Side-chain swaps in a minibinder against a MarR family regulator

The target is a MarR family EPS-associated transcriptional regulator from Betaproteobacteria.

Target sequence: MTLQEQAHLRILKMISDEPQISQRALADRLGISVGKANYLIKALAGKGLIKLENLQHTQGVKAKLKKVTYLLTPKGIMERISLTRNYLARMEEEYEALKAEVAVLDREEASKLIAGRNYK

Starting binder sequence: SRLERIAEEAAEVLRAFGRLSPREREREVERIERRVDREERRRGRRGGALLRLARALVRILRQAEEQNGEHPEFLEFMADLVLDALRRRRQ

Predicted starting complex, target first:
Amino acid sequence: MTLQEQAHLRILKMISDEPQISQRALADRLGISVGKANYLIKALAGKGLIKLENLQHTQGVKAKLKKVTYLLTPKGIMERISLTRNYLARMEEEYEALKAEVAVLDREEASKLIAGRNYK
Amino acid sequence: SRLERIAEEAAEVLRAFGRLSPREREREVERIERRVDREERRRGRRGGALLRLARALVRILRQAEEQNGEHPEFLEFMADLVLDALRRRRQ
């Protein structure tokens, strides 16, 4: 999984969990600049993976954007699922590697115990 | 041994990973990786299961860092697998 794919997965997950998350909060959680978070959000929207819904007009005296809601498109939902599956598959491979090395360590300890006892 | 201590520390960082900030994760992963690198150089070409375990833990930490510590229960499960094995070894 590339760095860009990893960032996309994290953004898709956060938006799925918190559709009204601010770009600043998203940037803080990702450990990136707000500018980079905005760039990545625009990239996901350009790919048709998310869409932005603005519930209030930003014109006027109260030009305070009440909220921007992010929605995963059907394509975005399927992409999130695919990326999640890929990450978990890779981590499962690492779990099998850990398990194999633990088994070697346990076998080494068992051999030392048997050798130290002398078979009766 | 020094390598057992490094593996233990790597597993402890992994166990706590979901509770660390992104900056703390980066710092801890770099620290562990440097220690594994140094220990590998000291031991020469020969690495045992402990070195391979420490290397696997570094790979897991790097991947978990990339995903901001997502799925902390899985990270804790893997960490506990290693910690339990190291505890048995110290008997």

Every structure and every effect on binding described here is computed rather than measured.

The first variant combines A49Q, L50Q, M78Y and V82Y. On binder helix 3, A49 touches target V104 and L105, and L50 touches L105; on helix 4, M78 meets target Y95 and L98, and V82 meets L98. In predicted binding, these swaps make the binder far inferior to the start, which remains the working design. No reliable complex emerges, perhaps because nonpolar contacts become polar on one helix and crowded on the other.

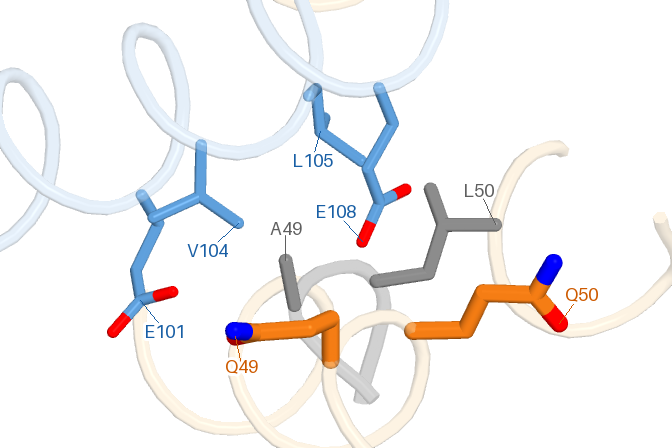
A49Q and L50Q overlaid on the earlier pose, with old side chains gray, new ones orange, and target E101, V104, L105 and E108 blue. Each close-up shows one of several predicted models, with close polar atoms joined by dashes; the text counts only contacts that most of the models share.

Next come E70R and L81I. Binder loop residue E70 grazes target K13 and Y87, while L81 on helix 4 lies against target Y95, L98 and K99. The pair is predicted to give a looser binder and is dropped. R70 makes a backbone hydrogen bond to Y87, but I81 loses K99 and binder M78 loses L98, so thinner packing may be the cost.

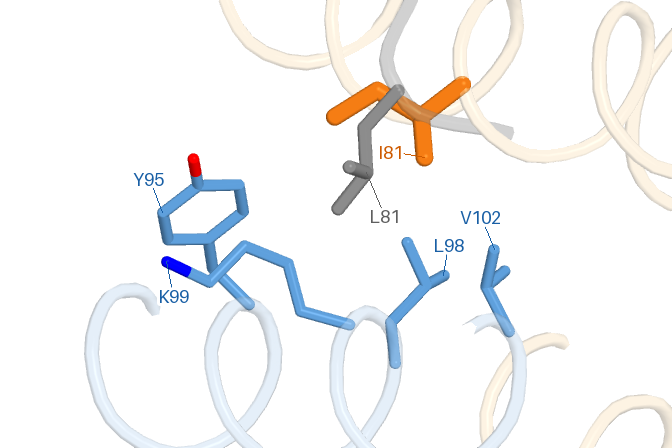
L81I beside target Y95, L98, K99 and V102.

Another variant carries A64I, F77Y, L81Y and R89G. A64 brushes target Y87, F77 and L81 share target Y95, and R89 forms salt bridges with target E108 and E109. With these swaps in place, the modelled binder falls far short of the working design. It has no dependable placement; crowding near Y95 and the removed charge are both plausible causes.

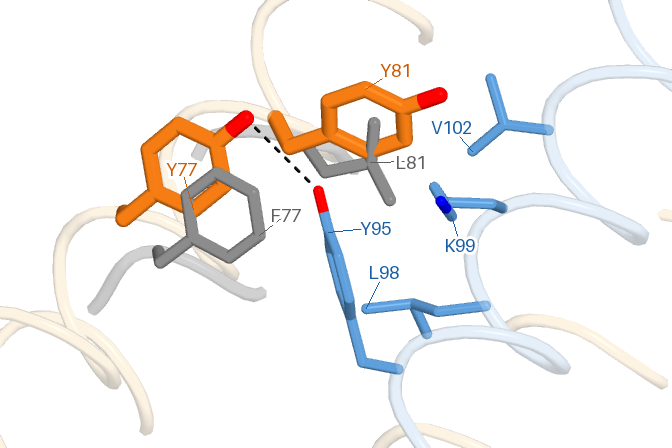
L81Y and F77Y near target Y95, L98, K99 and V102.

E70M and H71F change the loop between helices 3 and 4, where E70 scarcely reaches the target and H71 rests on target L88. On this prediction, they would make binding stronger, and the variant becomes the working design. M70 lies against target L9, K13 and Y87, and F71 adds target T84 to L88. This largely nonpolar patch seems to suit hydrophobic side chains, though neither swap can be credited alone.

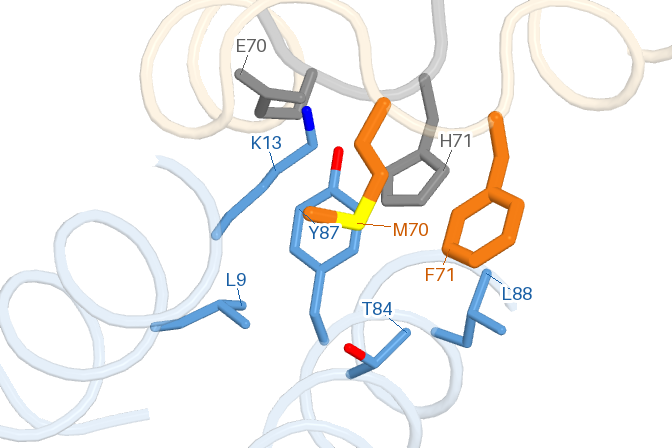
E70M and H71F with target L9, K13, T84, Y87 and L88.

R43L, L50M, F74L and R87E follow. Neither arginine has a lasting target contact; L50 touches target L105, and F74 on helix 4 touches target M91 and Y95. Carrying these swaps, the binder forms a predicted interaction that roughly matches that of the working design, which stays. M50 keeps L105 and L74 keeps only M91, a loss perhaps offset by new packing elsewhere, including binder F71 against target Y87.

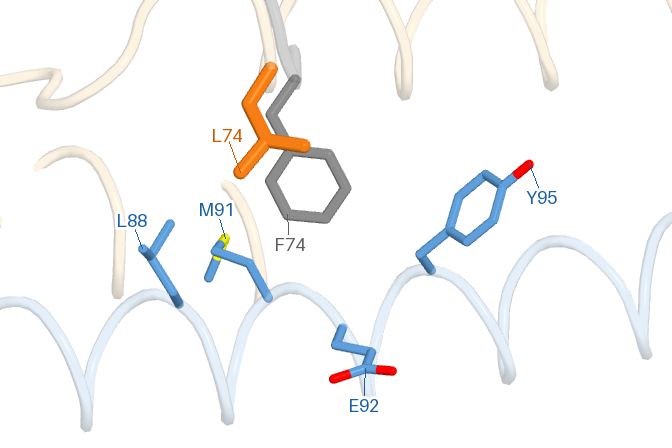
F74L beside target L88, M91, E92 and Y95.

F77E and A85F both sit on helix 4, where F77 touches target Y95 and A85 touches target V102. In modelled binding, they make the binder superior to the working design, and both are kept. E77 still lies against Y95 and now hydrogen-bonds to it, while F85 spreads across target V102, L105 and D106. The added polar bond, the broader packing or both could account for the gain.

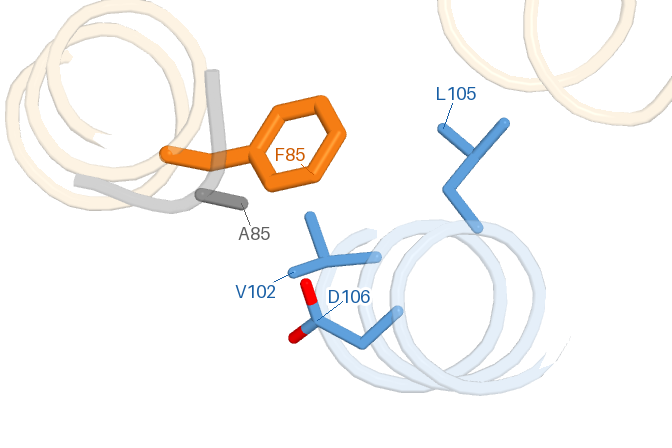
A85F with target V102, L105 and D106.

The next variant has A49F, L53Q, A64K and E77D. A49 faces target V104 and L105, L53 on helix 3 covers target L98 and E101, A64 skims target Y87 and M91, and E77 bonds to target Y95. The set is expected to make a much looser binder and is discarded. Without a trustworthy complex, I can only suspect the bulk at 49 or the polarity at 53.

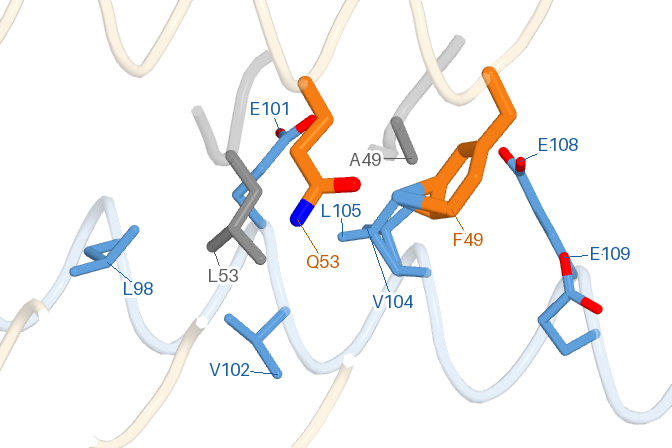
A49F and L53Q near target L98, E101, V104 and L105.

L50F, R52H, I60M and F74L are tried together. L50 touches target L105, R52 pairs with target E101, I60 meets target E94 and L98, and F74 now spans target L88, M91, E92 and Y95. With these in place, the binder is predicted to underperform the working design badly, finding no convincing pose. Histidine probably cannot sustain the arginine's salt bridge, but the packing changes may also contribute.

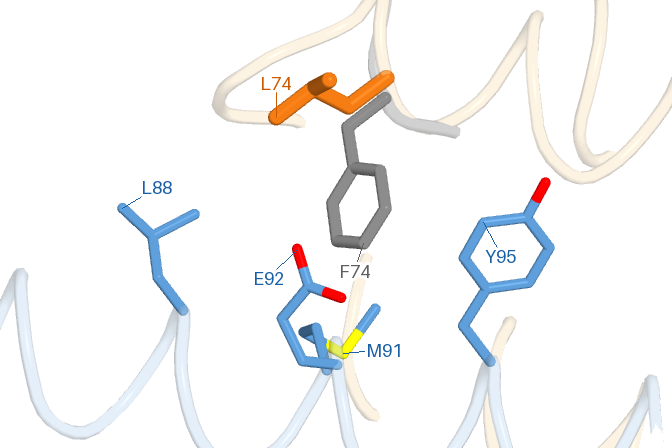
F74L overlaid on the earlier pose, with target L88, M91, E92 and Y95.

L53E and E66D both alter helix 3. L53 lies on target L98 and E101, and E66 makes a backbone hydrogen bond to target R10. On this prediction, binding would be much weaker, so neither is kept. The complex is uncertain, but a carboxylate at 53 would plausibly be both poorly solvated against L98 and repelled by E101.

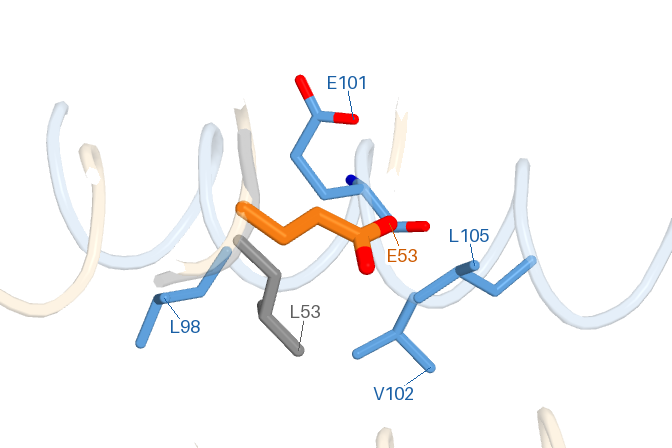
L53E overlaid on the earlier pose, with target L98, E101, V102 and L105.

Then come A49F, L53A, M70Y and E77H. A49 and L53 cover the target from L98 to L105, M70 touches target K13 and Y87, and E77 bonds to target Y95. Carrying these, the binder forms a far weaker computed interaction than the working design and cannot be placed reliably. The cause is unresolved, although this is again a variant that gives up leucine at 53.

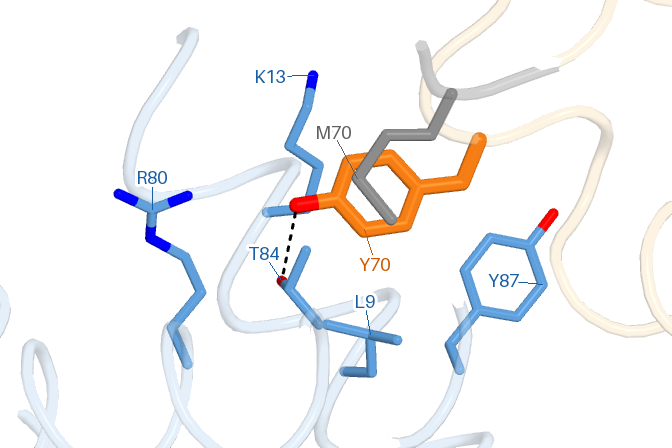
M70Y among target L9, K13, R80, T84 and Y87.

Q63I is paired with E66D. Q63 on helix 3 hydrogen-bonds to target R90 and E94 and touches M91, while E66 has its backbone bond to target R10. In predicted binding, the pair leaves the binder inferior to the working design. I63 contacts target Y87, R90, M91 and E94, and D66 adds a hydrogen bond to target Q6, but binder M78 loses E94. The branched isoleucine may fit too poorly to repay the glutamine's lost bonds, though D66 could share the blame.

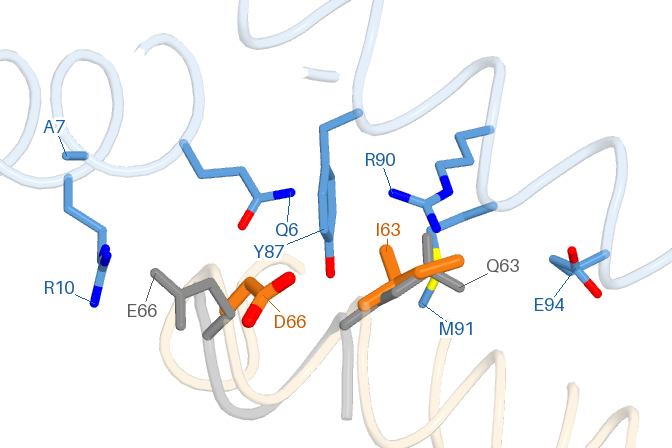
Q63I and E66D with target Q6, R10, Y87, R90, M91 and E94.

Another variant combines E26R, Q63M, N68G and F74L. E26 on helix 2 has no stable contact, loop residue N68 grazes target R10, Q63 bonds to target R90 and E94, and F74 spans target L88 to Y95. The swaps are predicted to make a tighter binder, which becomes the working design. R26 hydrogen-bonds to the backbone of target R29, and M63 lies across target Y87, R90 and M91. G68 stays marginal, L74 retains target M91 and Y95, and binder Q67 gains a bond to the R10 backbone. Flexible methionine may fit where isoleucine did not, but its share is not isolated.

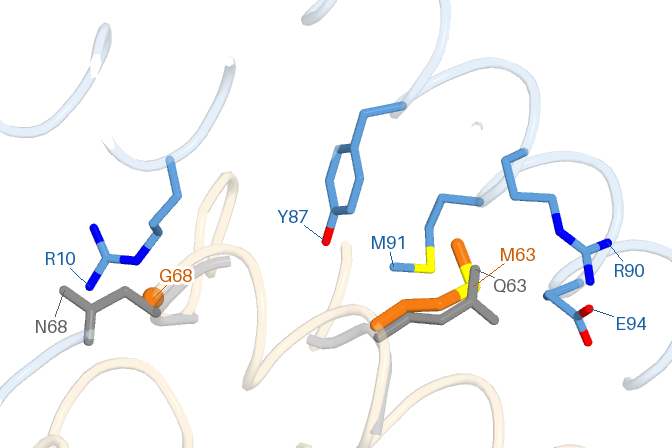
Q63M and N68G with target R10, Y87, R90, M91 and E94.

R26Y and M70R replace the arginine bonded to target R29 and the methionine resting on target K13 and Y87. With both in place, the modelled binder falls far below the working design. Y26 makes no lasting contact, and binder Q67 loses its bonds to the target backbone. R70 hydrogen-bonds to target T84 but sits near target K13 and R80, where like charges probably repel it.

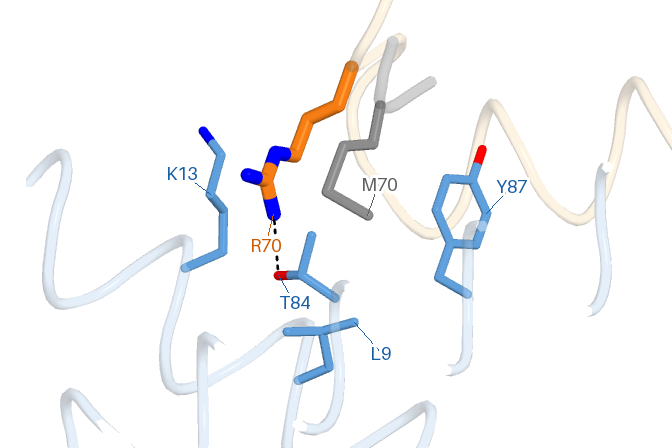
M70R beside target L9, K13, T84 and Y87.

A49I and L57F enlarge helix 3 residues that touch target V104 and L105, and target L98, respectively. On this prediction, they would make binding much weaker, and they are dropped. Both keep their partners and I49 also reaches target E108, yet binder L53 loses target L98, E101 and L105. The larger neighbours seem to prop it off the surface.

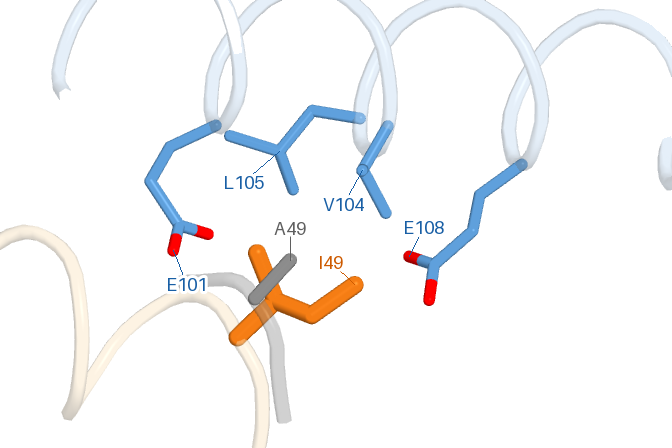
A49I with target E101, V104, L105 and E108.

R59K and L74M come next. R59 on helix 3 forms a salt bridge with target E94, and L74 touches target M91 and Y95. Carrying the pair, the binder forms a predicted interaction about equal to that of the working design, which is retained. K59 preserves the bridge, suggesting that either positive residue serves. M74 trades Y95 for target L88, and binder E77 loses its bond to Y95 without evident net cost.

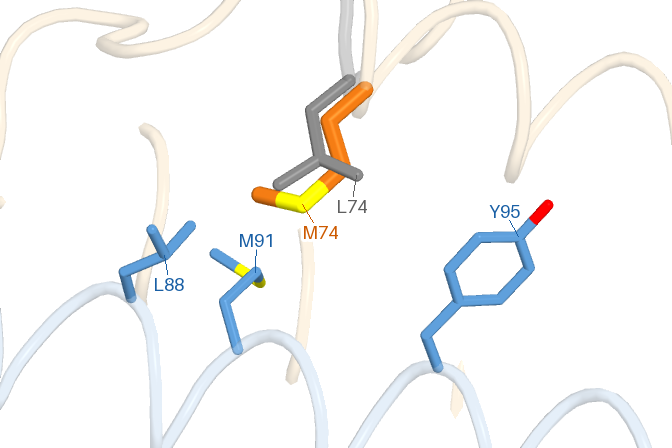
L74M beside target L88, M91 and Y95.

L53H, V82E, F85Y and R88Y are made together. L53 and V82 share target L98, F85 covers target V102, L105 and D106, and R88 pairs with D106. In computed binding, the swaps make the binder far inferior to the working design. No credible pose results, plausibly because polar groups now surround L98 and the salt bridge is removed.

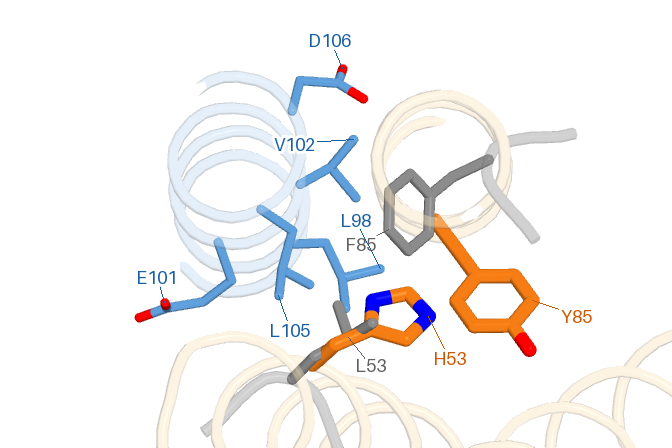
L53H and F85Y overlaid on the earlier pose, with target L98, E101, V102, L105 and D106.

The following variant carries P22E, L50M, A56V and E66A. P22 on helix 2 brushes target R29, L50 touches target L105, A56 on helix 3 hardly reaches target E94 and L98, and E66 contacts target Q6 and R10. With these in place, the binder is predicted to outbind the working design and replaces it. E22 forms a salt bridge with R10, V56 settles against target E94, A97 and L98, and M50 keeps L105. The new charge pair and filled space presumably outweigh the losses, which include most of the contact at 66.

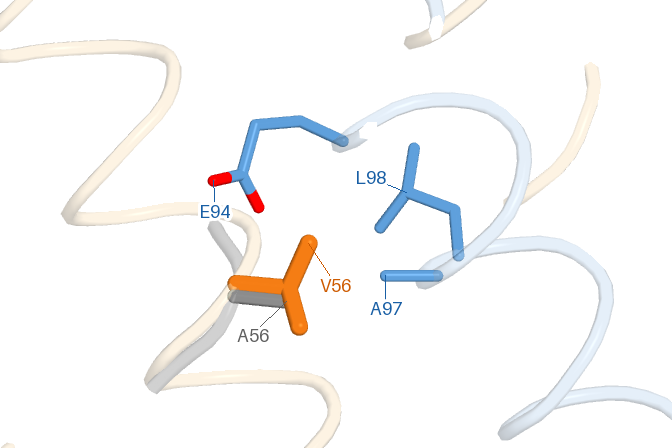
A56V with target E94, A97 and L98.

E22T, R59E, L74M and L81T follow. E22 and R59 pair with target R10 and E94, respectively, L74 touches target Y95, and L81 lies on target Y95, L98 and K99. The set is expected to make a far looser binder and is not kept. No firm placement is found, but undoing both salt bridges and facing E94 with another acid is a likely cause.

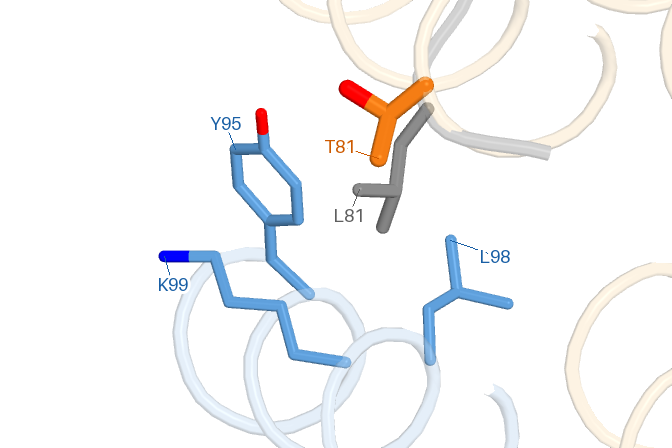
L81T overlaid on the earlier pose, with target Y95, L98 and K99.

L74F and L81I replace two helix 4 leucines that share target Y95. In predicted binding, they leave the binder about on par with the working design, which stands. F74 spans target L88, M91, E92 and Y95, while I81 keeps Y95 and exchanges target L98 and K99 for V102. The effects may cancel, or both may be small.

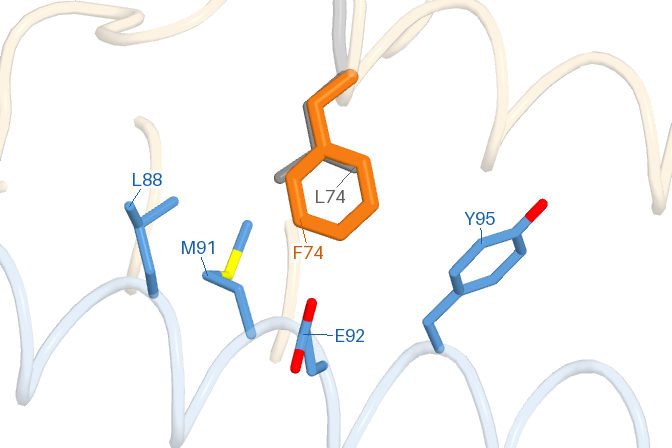
L74F beside target L88, M91, E92 and Y95.

The best design overall carries P22E, E26R, L50M, A56V, Q63M, E66A, N68G, E70M, H71F, F74L, F77E and A85F. Its interface is modelled with confidence, and it is predicted to bind far better than the start.

Final binder sequence: SRLERIAEEAAEVLRAFGRLSERERRREVERIERRVDREERRRGRRGGAMLRLARVLVRILRMAEAQGGMFPELLEEMADLVLDFLRRRRQ

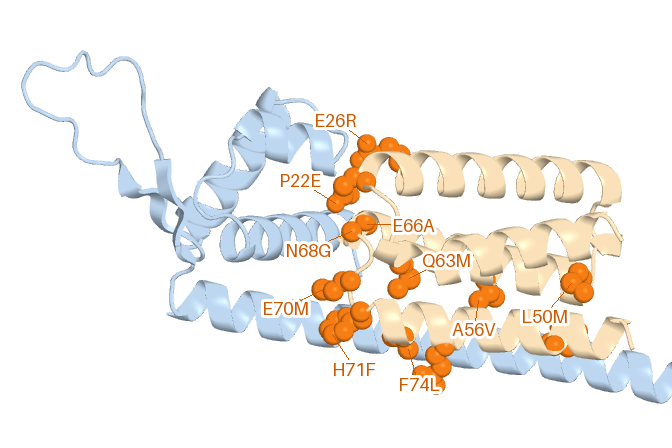
The whole final complex, with the target pale blue, the binder pale orange and side chains that differ from the start as orange spheres.

The predictions favor a hydrophobic face on binder helices 3 and 4, laid along target Y87, M91, Y95, L98, V102 and L105. Binder L53, V56, L57, I60, L81 and V82 surround L98 with medium-sized aliphatic side chains. Small A49 and aromatic F85 serve one end, and nonpolar M63, M70 and F71 the other. Position 74 appears to accept leucine, methionine or phenylalanine.

Around that face, the predictions favor complementary polar partners: binder E22 with target R10, R52 with target E101, arginine or lysine at 59 with target E94, and R88 with target D106. Binder R26 and Q67 bond to the target backbone, and E77 to target Y95.

They disfavor replacing L53, adding bulk at 49 and 57, putting polar groups against target L98, and placing like charges near target E94, E101 or K13. Because the swaps always came in groups, each of these preferences remains an inference.